# A nanobody against a Limnohabitans outer membrane barrel

The starting design is a 114-residue nanobody that sets its three CDR loops against an outer membrane beta-barrel protein from an unclassified Limnohabitans. Every structure and outcome here comes from computation, with no experiment behind it.

Target sequence: MKTISRLLASLVLVATAGVASAQGKAPAHTDYYAEAGLLGLRLKGDQGSDTPKLGRFIVGKEINRTLSVEGMAALTLKKADGTSADVLGVFVKPKMALAKDVDGFIRVGAATTSANGNGEQGLMTRMAYGFGVETQLTKDIYGQVDYMQYAKSGSESVRGFTLSVGTRF

Starting nanobody: QVQLVESGGGLVQAEGSLRLSCLVSGDDGLNSDMGWYRQAPGKQREFVARINPFDFTEYADSVRGRFTISKDNSKKTLYLQMGSLQPEDTAVYYCRLFTLSSYWGQGTQVTVSS

The two are predicted to dock like this:
């Protein structure tokens, strides 16, 4: 499981960097955020599709008021017909205000999707992108919904809807 | 459908070099994750090297530093440059293309004599 180990190592590295930054800075200068969500992923193959459920975690850094960079990992919480999937990605996230406390955004980057099922191991590394909205739910917590295409190749695709909550620090 | 045709195998002396080729036909060609595997007589097929569409590579520890995976998108060809070959590298080498499943070539024999 070298691919899974590399994905887990990358997730730990990104999370460690985020935690270290939060621990060493005063709140007024902290540009980092973390979010966790539930991802309904659709793996569309040549002969059908599977819809595993994943937990998605993002750590990110706001570069300025309209642009962030992000590291993402998503891990299977519930298989679909014996199929699991994991996703690792890096993104930029441009955003704009739509209303008070509501931002629209797009997310563009690259992702690797690993899929396992029926004795097969699939792997797709592609440009990935999506869009969504986020809103402040409380002073410390935001909510986010988004739709992402994590990979597409011919008739095969990896897409999903995610509902997330996050915090800035 | 995707088809993979390996070539470039043969007999080579220890410490020699050999370059394997894998001609790829299909929808995305070399815009997929691709790799090389090998199977020695009586052993399980094992990973050798992998390259993704962004040219990031991964190697098995036993070949790191001696083998180089590469691709030429204009020729739709995946390569494995094998250097410092040893008798333990003797195997049938297979090209693999990843999708949500996988495609395999038929293999090319590499034999390293002492």
């Amino acid at each position: 499981m070298k691919t899974i180990s590399r994905l887990l190592a990358s997730l730990v590295l990104v999370a460690t960097a985020g935690v270290a930054s939060a621990q060493g800075k005063a709140p007024a200068h902290t540009d980092y955020y973390a979010e966790a969500g539930l991802l309904g992923l659709r793996l569309k193959g040549d002969q059908g599709s599977d819809t595993p459920k994943l937990g998605r975690f993002i750590v990110g850094k706001e570069i300025n008021r309209t642009l962030s960079v992000e590291g993402m990992a998503a891990l299977t919480l519930k298989k679909a017909d014996g199929t699991s999937a994991d996703v690792l990605g890096v993104f930029v996230k441009p955003k704009m205000a739509l209303a008070k406390d509501v931002d629209g955004f797009i997310r563009v980057g690259a992702a690797t999707t690993s899929a396992n099922g029926n004795g097969e191991q699939g792997l797709m590394t592609r440009m990935a992108y999506g869009f969504g909205v986020e809103t402040q739910l409380t002073k410390d917590i935001y909510g986010q919904v988004d739709y992402m295409q994590y990979a597409k190749s011919g008739s095969e695709s990896v897409r999903g809807f995610t509902l997330s909550v996050g915090t800035r620090f | 459908q995707v088809q993979l045709v390996e070539s470039g195998g043969g007999l080579v002396q220890a410490e020699g070099s050999l370059r394997l080729s894998c001609l790829v036909s299909g929808d995305d060609g070399l815009n997929s994750d691709m790799g090389w595997y090998r199977q020695a007589p009586g052993k399980q097929r094992e990973f050798v090297a992998r390259i993704n569409p962004f040219d990031f590579t991964e190697y098995a520890d036993s070949v790191r530093g001696r083998f180089t995976i590469s691709k030429d998108n204009s020729k739709k060809t995946l390569y494995l440059q094998m250097g410092s070959l040893q008798p333990e590298d003797t195997a049938v080498y297979y090209c693999r293309l990843f999708t949500l499943s996988s495609y395999w070539g038929q293999g090319t024999q590499v034999t390293v004599s002492s």

Residues are numbered sequentially along each chain, without an antibody numbering scheme. The interface centres on the target strand from Glu120 to Arg126. The nanobody's CDR1 hydrogen-bonds to Thr125 and Arg126, CDR2 rests against Thr125, and CDR3 pairs its backbone with Leu123. Each design is compared with the baseline, the best design so far, which is initially this one.

## The rim of CDR3 and the face of CDR2

What happens with Asp27Asn + Ser101Leu, in CDR1 and CDR3 of the nanobody? The design ranks far lower. Asp27 has no steady target contact, and Ser101 only grazes the target's Glu120, Gln121, Gly122 and Glu156. The variant cannot be placed reliably, and these sparse contacts do not explain why.

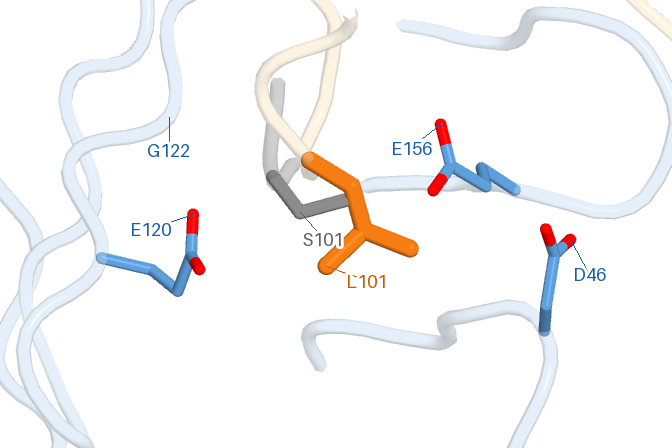
Ser101Leu, laid onto the earlier pose near Asp46, Glu120, Gly122 and Glu156, with the old side chain gray, the new one orange and target residues blue. Only one of the repeated predictions is pictured each time, with dashes for its possible hydrogen bonds; only those that persist from model to model count as bonds in the text.

How does Pro53His + Leu100Ile fare? It falls far below the baseline. In CDR2, Pro53 rests on the target's Thr125, while Leu100 in CDR3 nestles among Leu43, Met124 and Glu156. Histidine removes proline's backbone constraint and isoleucine reshapes a hydrophobic contact, so either could account for the now uncertain pose.

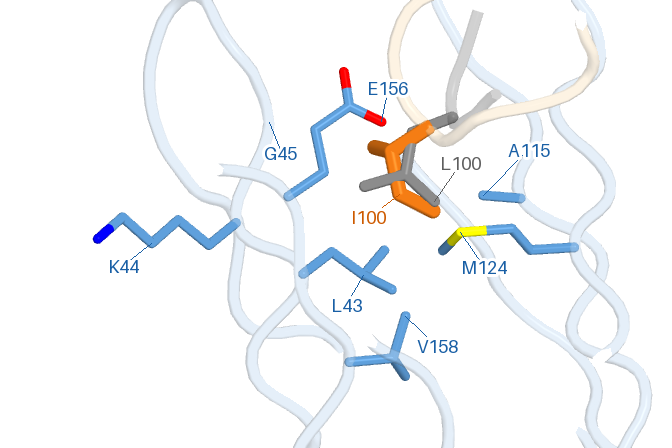
Leu100Ile beside target Leu43, Met124, Glu156 and Val158.

What about Asn52Tyr + Ser101Asn? This pair ranks lower, with no dependable placement. Asn52 in CDR2 lies against the target's Thr125, and Ser101 sits at the rim. Both side chains grow, but we cannot tell whether either causes crowding.

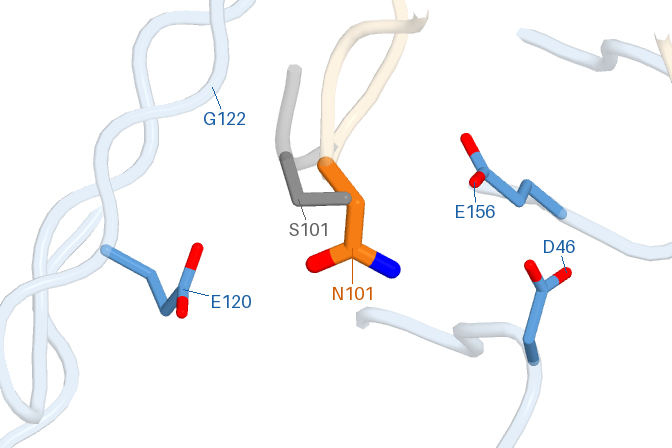
Ser101Asn with target Asp46, Glu120, Gly122 and Glu156.

Where does Phe54Glu, also in CDR2, land? Far lower. The phenylalanine ring covers the target's Ala110, Thr125, Arg126 and Met127, whereas the variant has no clear pose. A carboxylate probably suits this largely uncharged patch poorly, even with an arginine nearby.

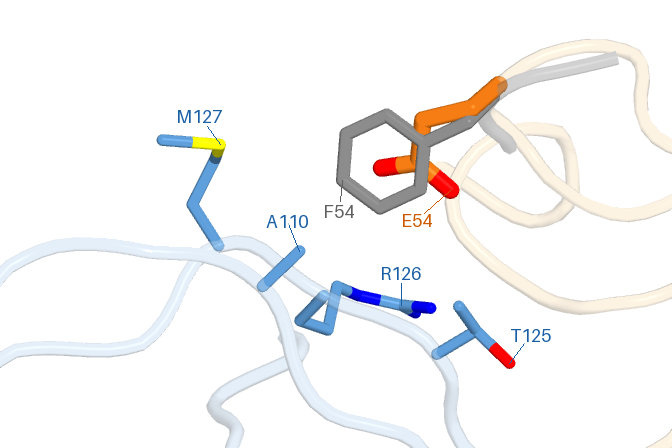
Phe54Glu, laid onto the earlier pose, by target Ala110, Thr125, Arg126 and Met127.

## Around the central strand

What follows from Asp33Ile + Glu58Ser? The ranking drops sharply, and the pose becomes unreliable. Asp33 in CDR1 touches the target's Leu123 and hydrogen-bonds to both the backbone and side chain of Thr125, while Glu58 in CDR2 makes no lasting contact. Isoleucine's side chain cannot form those bonds, a plausible cause that this pair does not isolate.

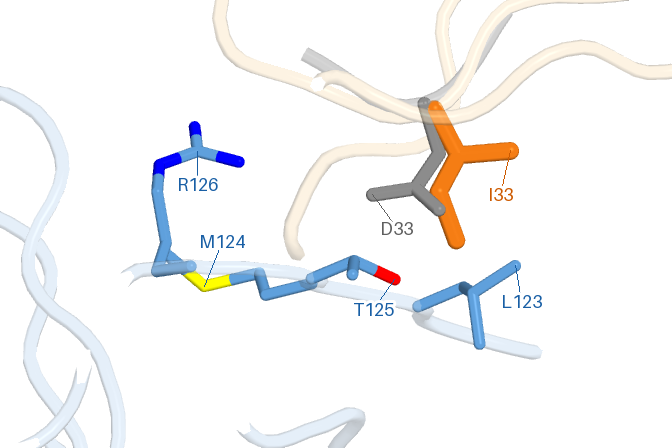
Asp33Ile, laid onto the earlier pose, along target Leu123 to Arg126.

How does Asn52Asp + Ser101Gly compare? It too ranks far lower. Aspartate puts a charge where Asn52 meets the target's Thr125, and glycine can make CDR3 more flexible. Without a trustworthy pose, neither effect can be singled out.

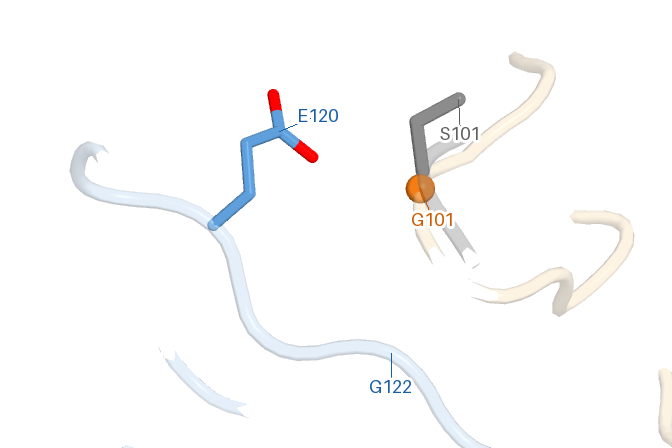
Ser101Gly near target Glu120 and Gly122.

And Asp33Glu alone? This design comes out far lower, with its placement unresolved. Glutamate keeps the charge but adds a methylene, which may carry the carboxylate past the position where Asp33 bonds to the target's Thr125. Reach seems to matter here.

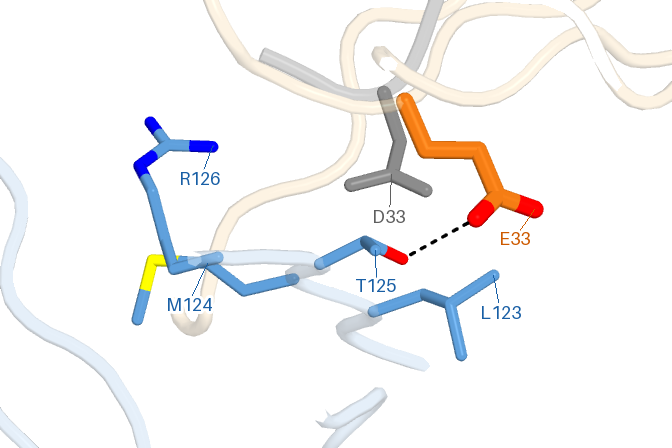
Asp33Glu alongside target Leu123, Met124, Thr125 and Arg126.

What does Ser101His + Ser102Arg do in CDR3? It sends the design far down the ranking. Ser102 hydrogen-bonds to the backbone of the target's Gln121, and two bulky replacements could disturb that close approach. Arginine might seem suited to the acidic residues nearby, but no convincing pose emerges.

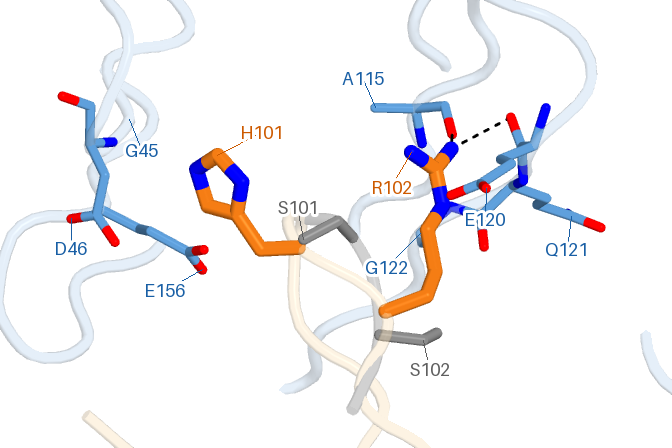
Ser101His + Ser102Arg with target Asp46, Glu120, Gln121 and Glu156.

What is the effect of Asn31Gln in CDR1? A far lower rank, and no settled pose. Asn31 bonds to the target's Arg126 through its own backbone, which glutamine retains, so the contact alone offers no explanation. Asparagine may support a loop shape that the longer amide does not.

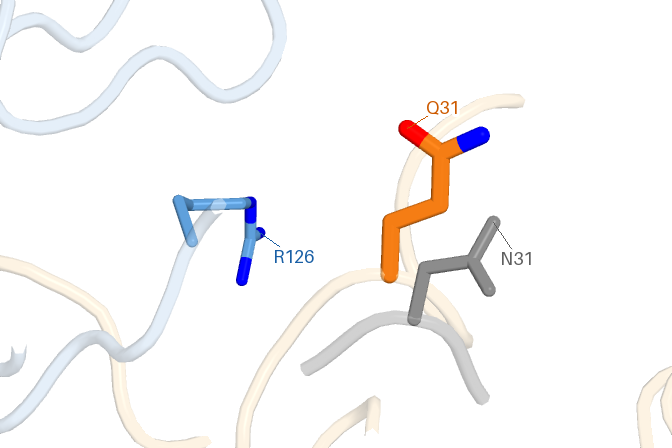
Asn31Gln next to target Arg126.

How does Leu100Ile do by itself? It ranks far lower. Leu100 fits against the target's Leu43 and Met124 and makes a backbone hydrogen bond to Glu156, none of which can be confirmed for the variant. Isoleucine is similarly hydrophobic but branches nearer the backbone, suggesting that shape matters. This change would have sufficed for the earlier drop alongside Pro53His.

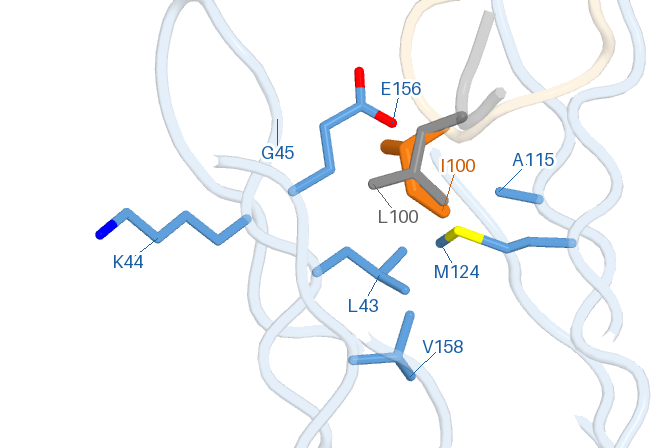
Leu100Ile among target Leu43, Lys44, Gly45, Met124, Glu156 and Val158.

Where does Asp33Asn take the design? It ranks higher and becomes the baseline. The pose shifts: Asn33 gives up the bonds to the target's Thr125, hydrogen-bonds to the backbone of Gln121, and pairs backbone to backbone with Leu123. Elsewhere, the nanobody's Asn31 gains a backbone pairing with Thr125, Ser32 meets Met124, and Pro53 meets Leu123. In exchange, Arg50 leaves Leu123, Asn52 leaves Thr125, and Phe54 leaves Ala110.

Asparagine has aspartate's length, but its amide can donate a hydrogen bond. That may let CDR1 line up along the strand in a way that aspartate, glutamate and isoleucine do not.

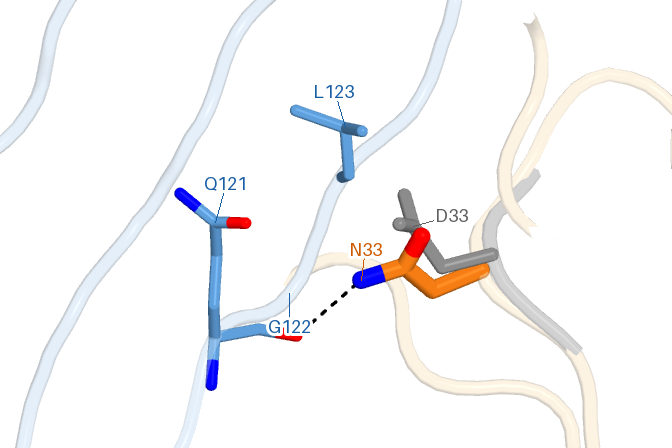
Asp33Asn with target Gln121, Gly122 and Leu123, the old binder laid onto the new pose.

With Asn33 in place, what comes of Asn52Tyr + Phe98Leu? The pair ranks higher, and both changes are carried forward. Asn52 only brushes the target's Met1 and Leu123, whereas the tyrosine ring settles against Leu123. In CDR3, Leu98 keeps phenylalanine's backbone pairing with Leu123 and its contacts with Gln121 and Gly122, but loses Glu120. The nanobody's Phe54 also loses a contact with Thr112.

Tyr52 appeared earlier in a lower-ranking design, with a different partner change and before the pose shifted. Its value may depend on that context, or the gain may belong to Leu98.

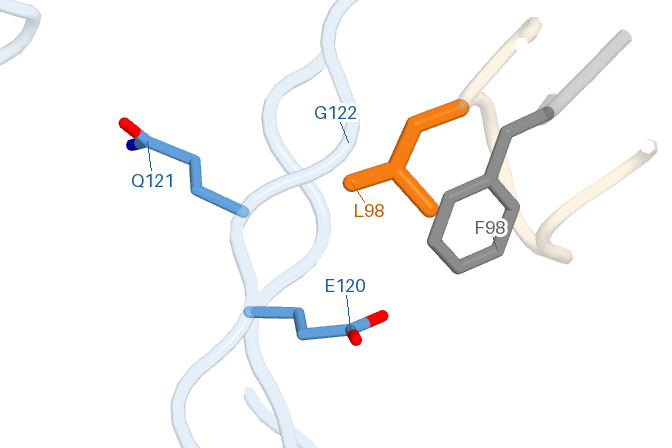
Phe98Leu against target Glu120, Gln121 and Gly122.

## CDR1, CDR3 and the neighbouring strands

What results from Ser32Thr + Asn33Gly? The design ranks far below the baseline and cannot be positioned with confidence. Ser32 touches the target's Met124 and hydrogen-bonds to Arg126, a fit that threonine's extra methyl might crowd. Glycine removes the amide of Asn33 and may loosen its backbone pairing. Either could be responsible.

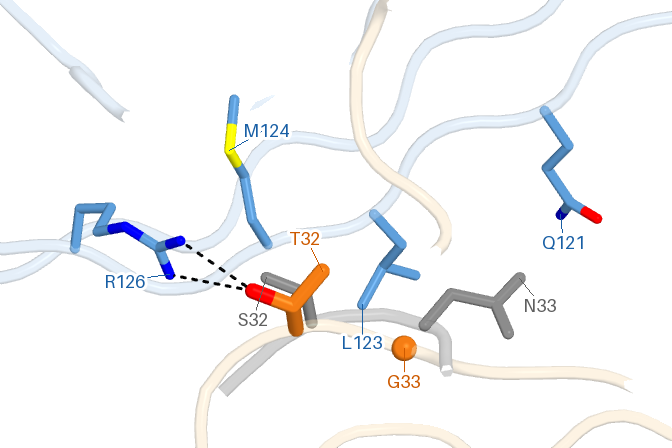
Ser32Thr + Asn33Gly with target Gln121, Leu123, Met124 and Arg126.

How about Gly29Phe + Asn31His? Its rank is far lower, and its pose is in doubt. Gly29 just skims the target's Arg126, while the backbone of Asn31 bonds to Thr125 and Arg126. Two rings may distort this stretch of CDR1. That would fit the result for Asn31Gln, though the changes are not separated here.

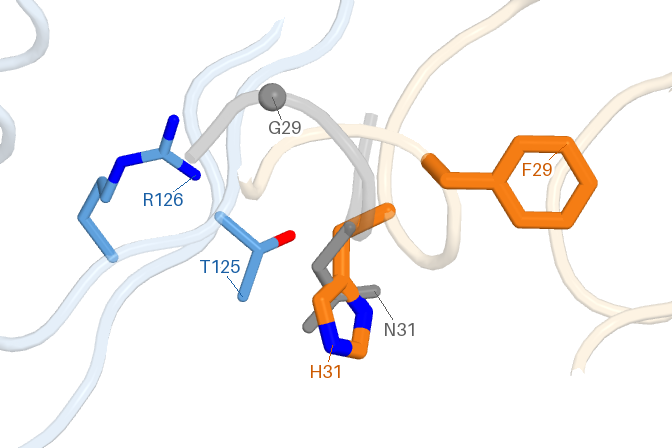
Gly29Phe + Asn31His near target Thr125 and Arg126.

What happens with Asp28Ser + Thr99Asn? This design ranks higher and takes over as the baseline. Asp28, which initially formed a salt bridge with the target's Arg126, by now hardly reaches it or Ser153. Ser28 hydrogen-bonds to Ser153. Asn99 keeps threonine's contact with Met124 and bond to Glu156, and adds its own bond to Ser153. Nearby, the nanobody's Leu100 gains Lys44 and Gly45, and Ser101 bonds to the backbone of Asp46. Neutral polar groups appear to suit this region, although the two changes share the credit.

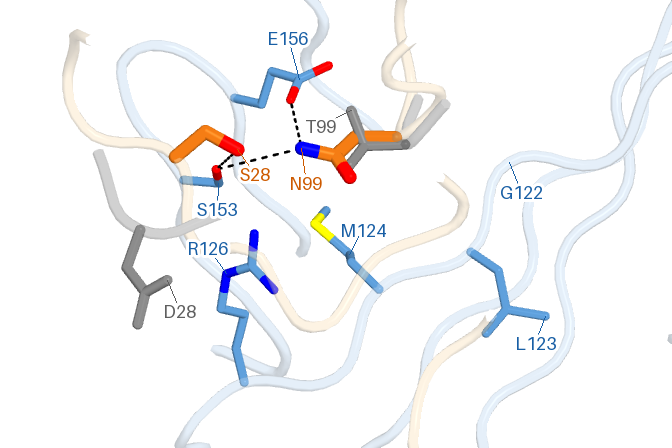
Asp28Ser + Thr99Asn with target Met124, Arg126, Ser153 and Glu156.

## The whole interface

The best design combines Asp28Ser + Asp33Asn + Asn52Tyr + Phe98Leu + Thr99Asn. It ranks far higher than the start, with a moderately confident predicted interface.

Its sequence: QVQLVESGGGLVQAEGSLRLSCLVSGDSGLNSNMGWYRQAPGKQREFVARIYPFDFTEYADSVRGRFTISKDNSKKTLYLQMGSLQPEDTAVYYCRLLNLSSYWGQGTQVTVSS

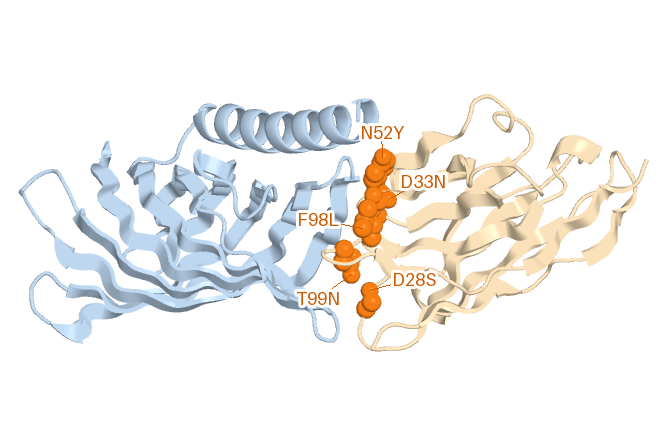
The final complex, with the target pale blue, the nanobody pale orange, and side chains that differ from the start as orange spheres.

What does this target want from a binder? The predictions favor backbone pairing along its central strand, with the nanobody's Asn33 and Leu98 bonding to Leu123, and Asn31 to Thr125. They favor a short neutral amide at position 33, the only single change to raise the ranking, and keeping the compact Gly29, Asn31 and Ser32 beside the target's Arg126.

On the neighbouring strands, they favor leucine at binder position 100, against the target's Leu43, Met124 and Val158. Around it, polar side chains supply hydrogen bonds: Ser28 and Asn99 to the target's Ser153, and Asn99, Ser101 and Tyr103 to Asp46 or Glu156. The nanobody's Arg96 adds a salt bridge to Glu120, while Pro53 rests on Leu123 and Tyr52, in the final pose, on Thr3.

Judging from the starting pose, the changes to avoid are longer side chains at binder positions 31 and 33, isoleucine at 100, and glutamate at 54. Every replacement of Ser101 also comes in a lower-ranking design, but always with a second change, so the case for keeping it is less certain.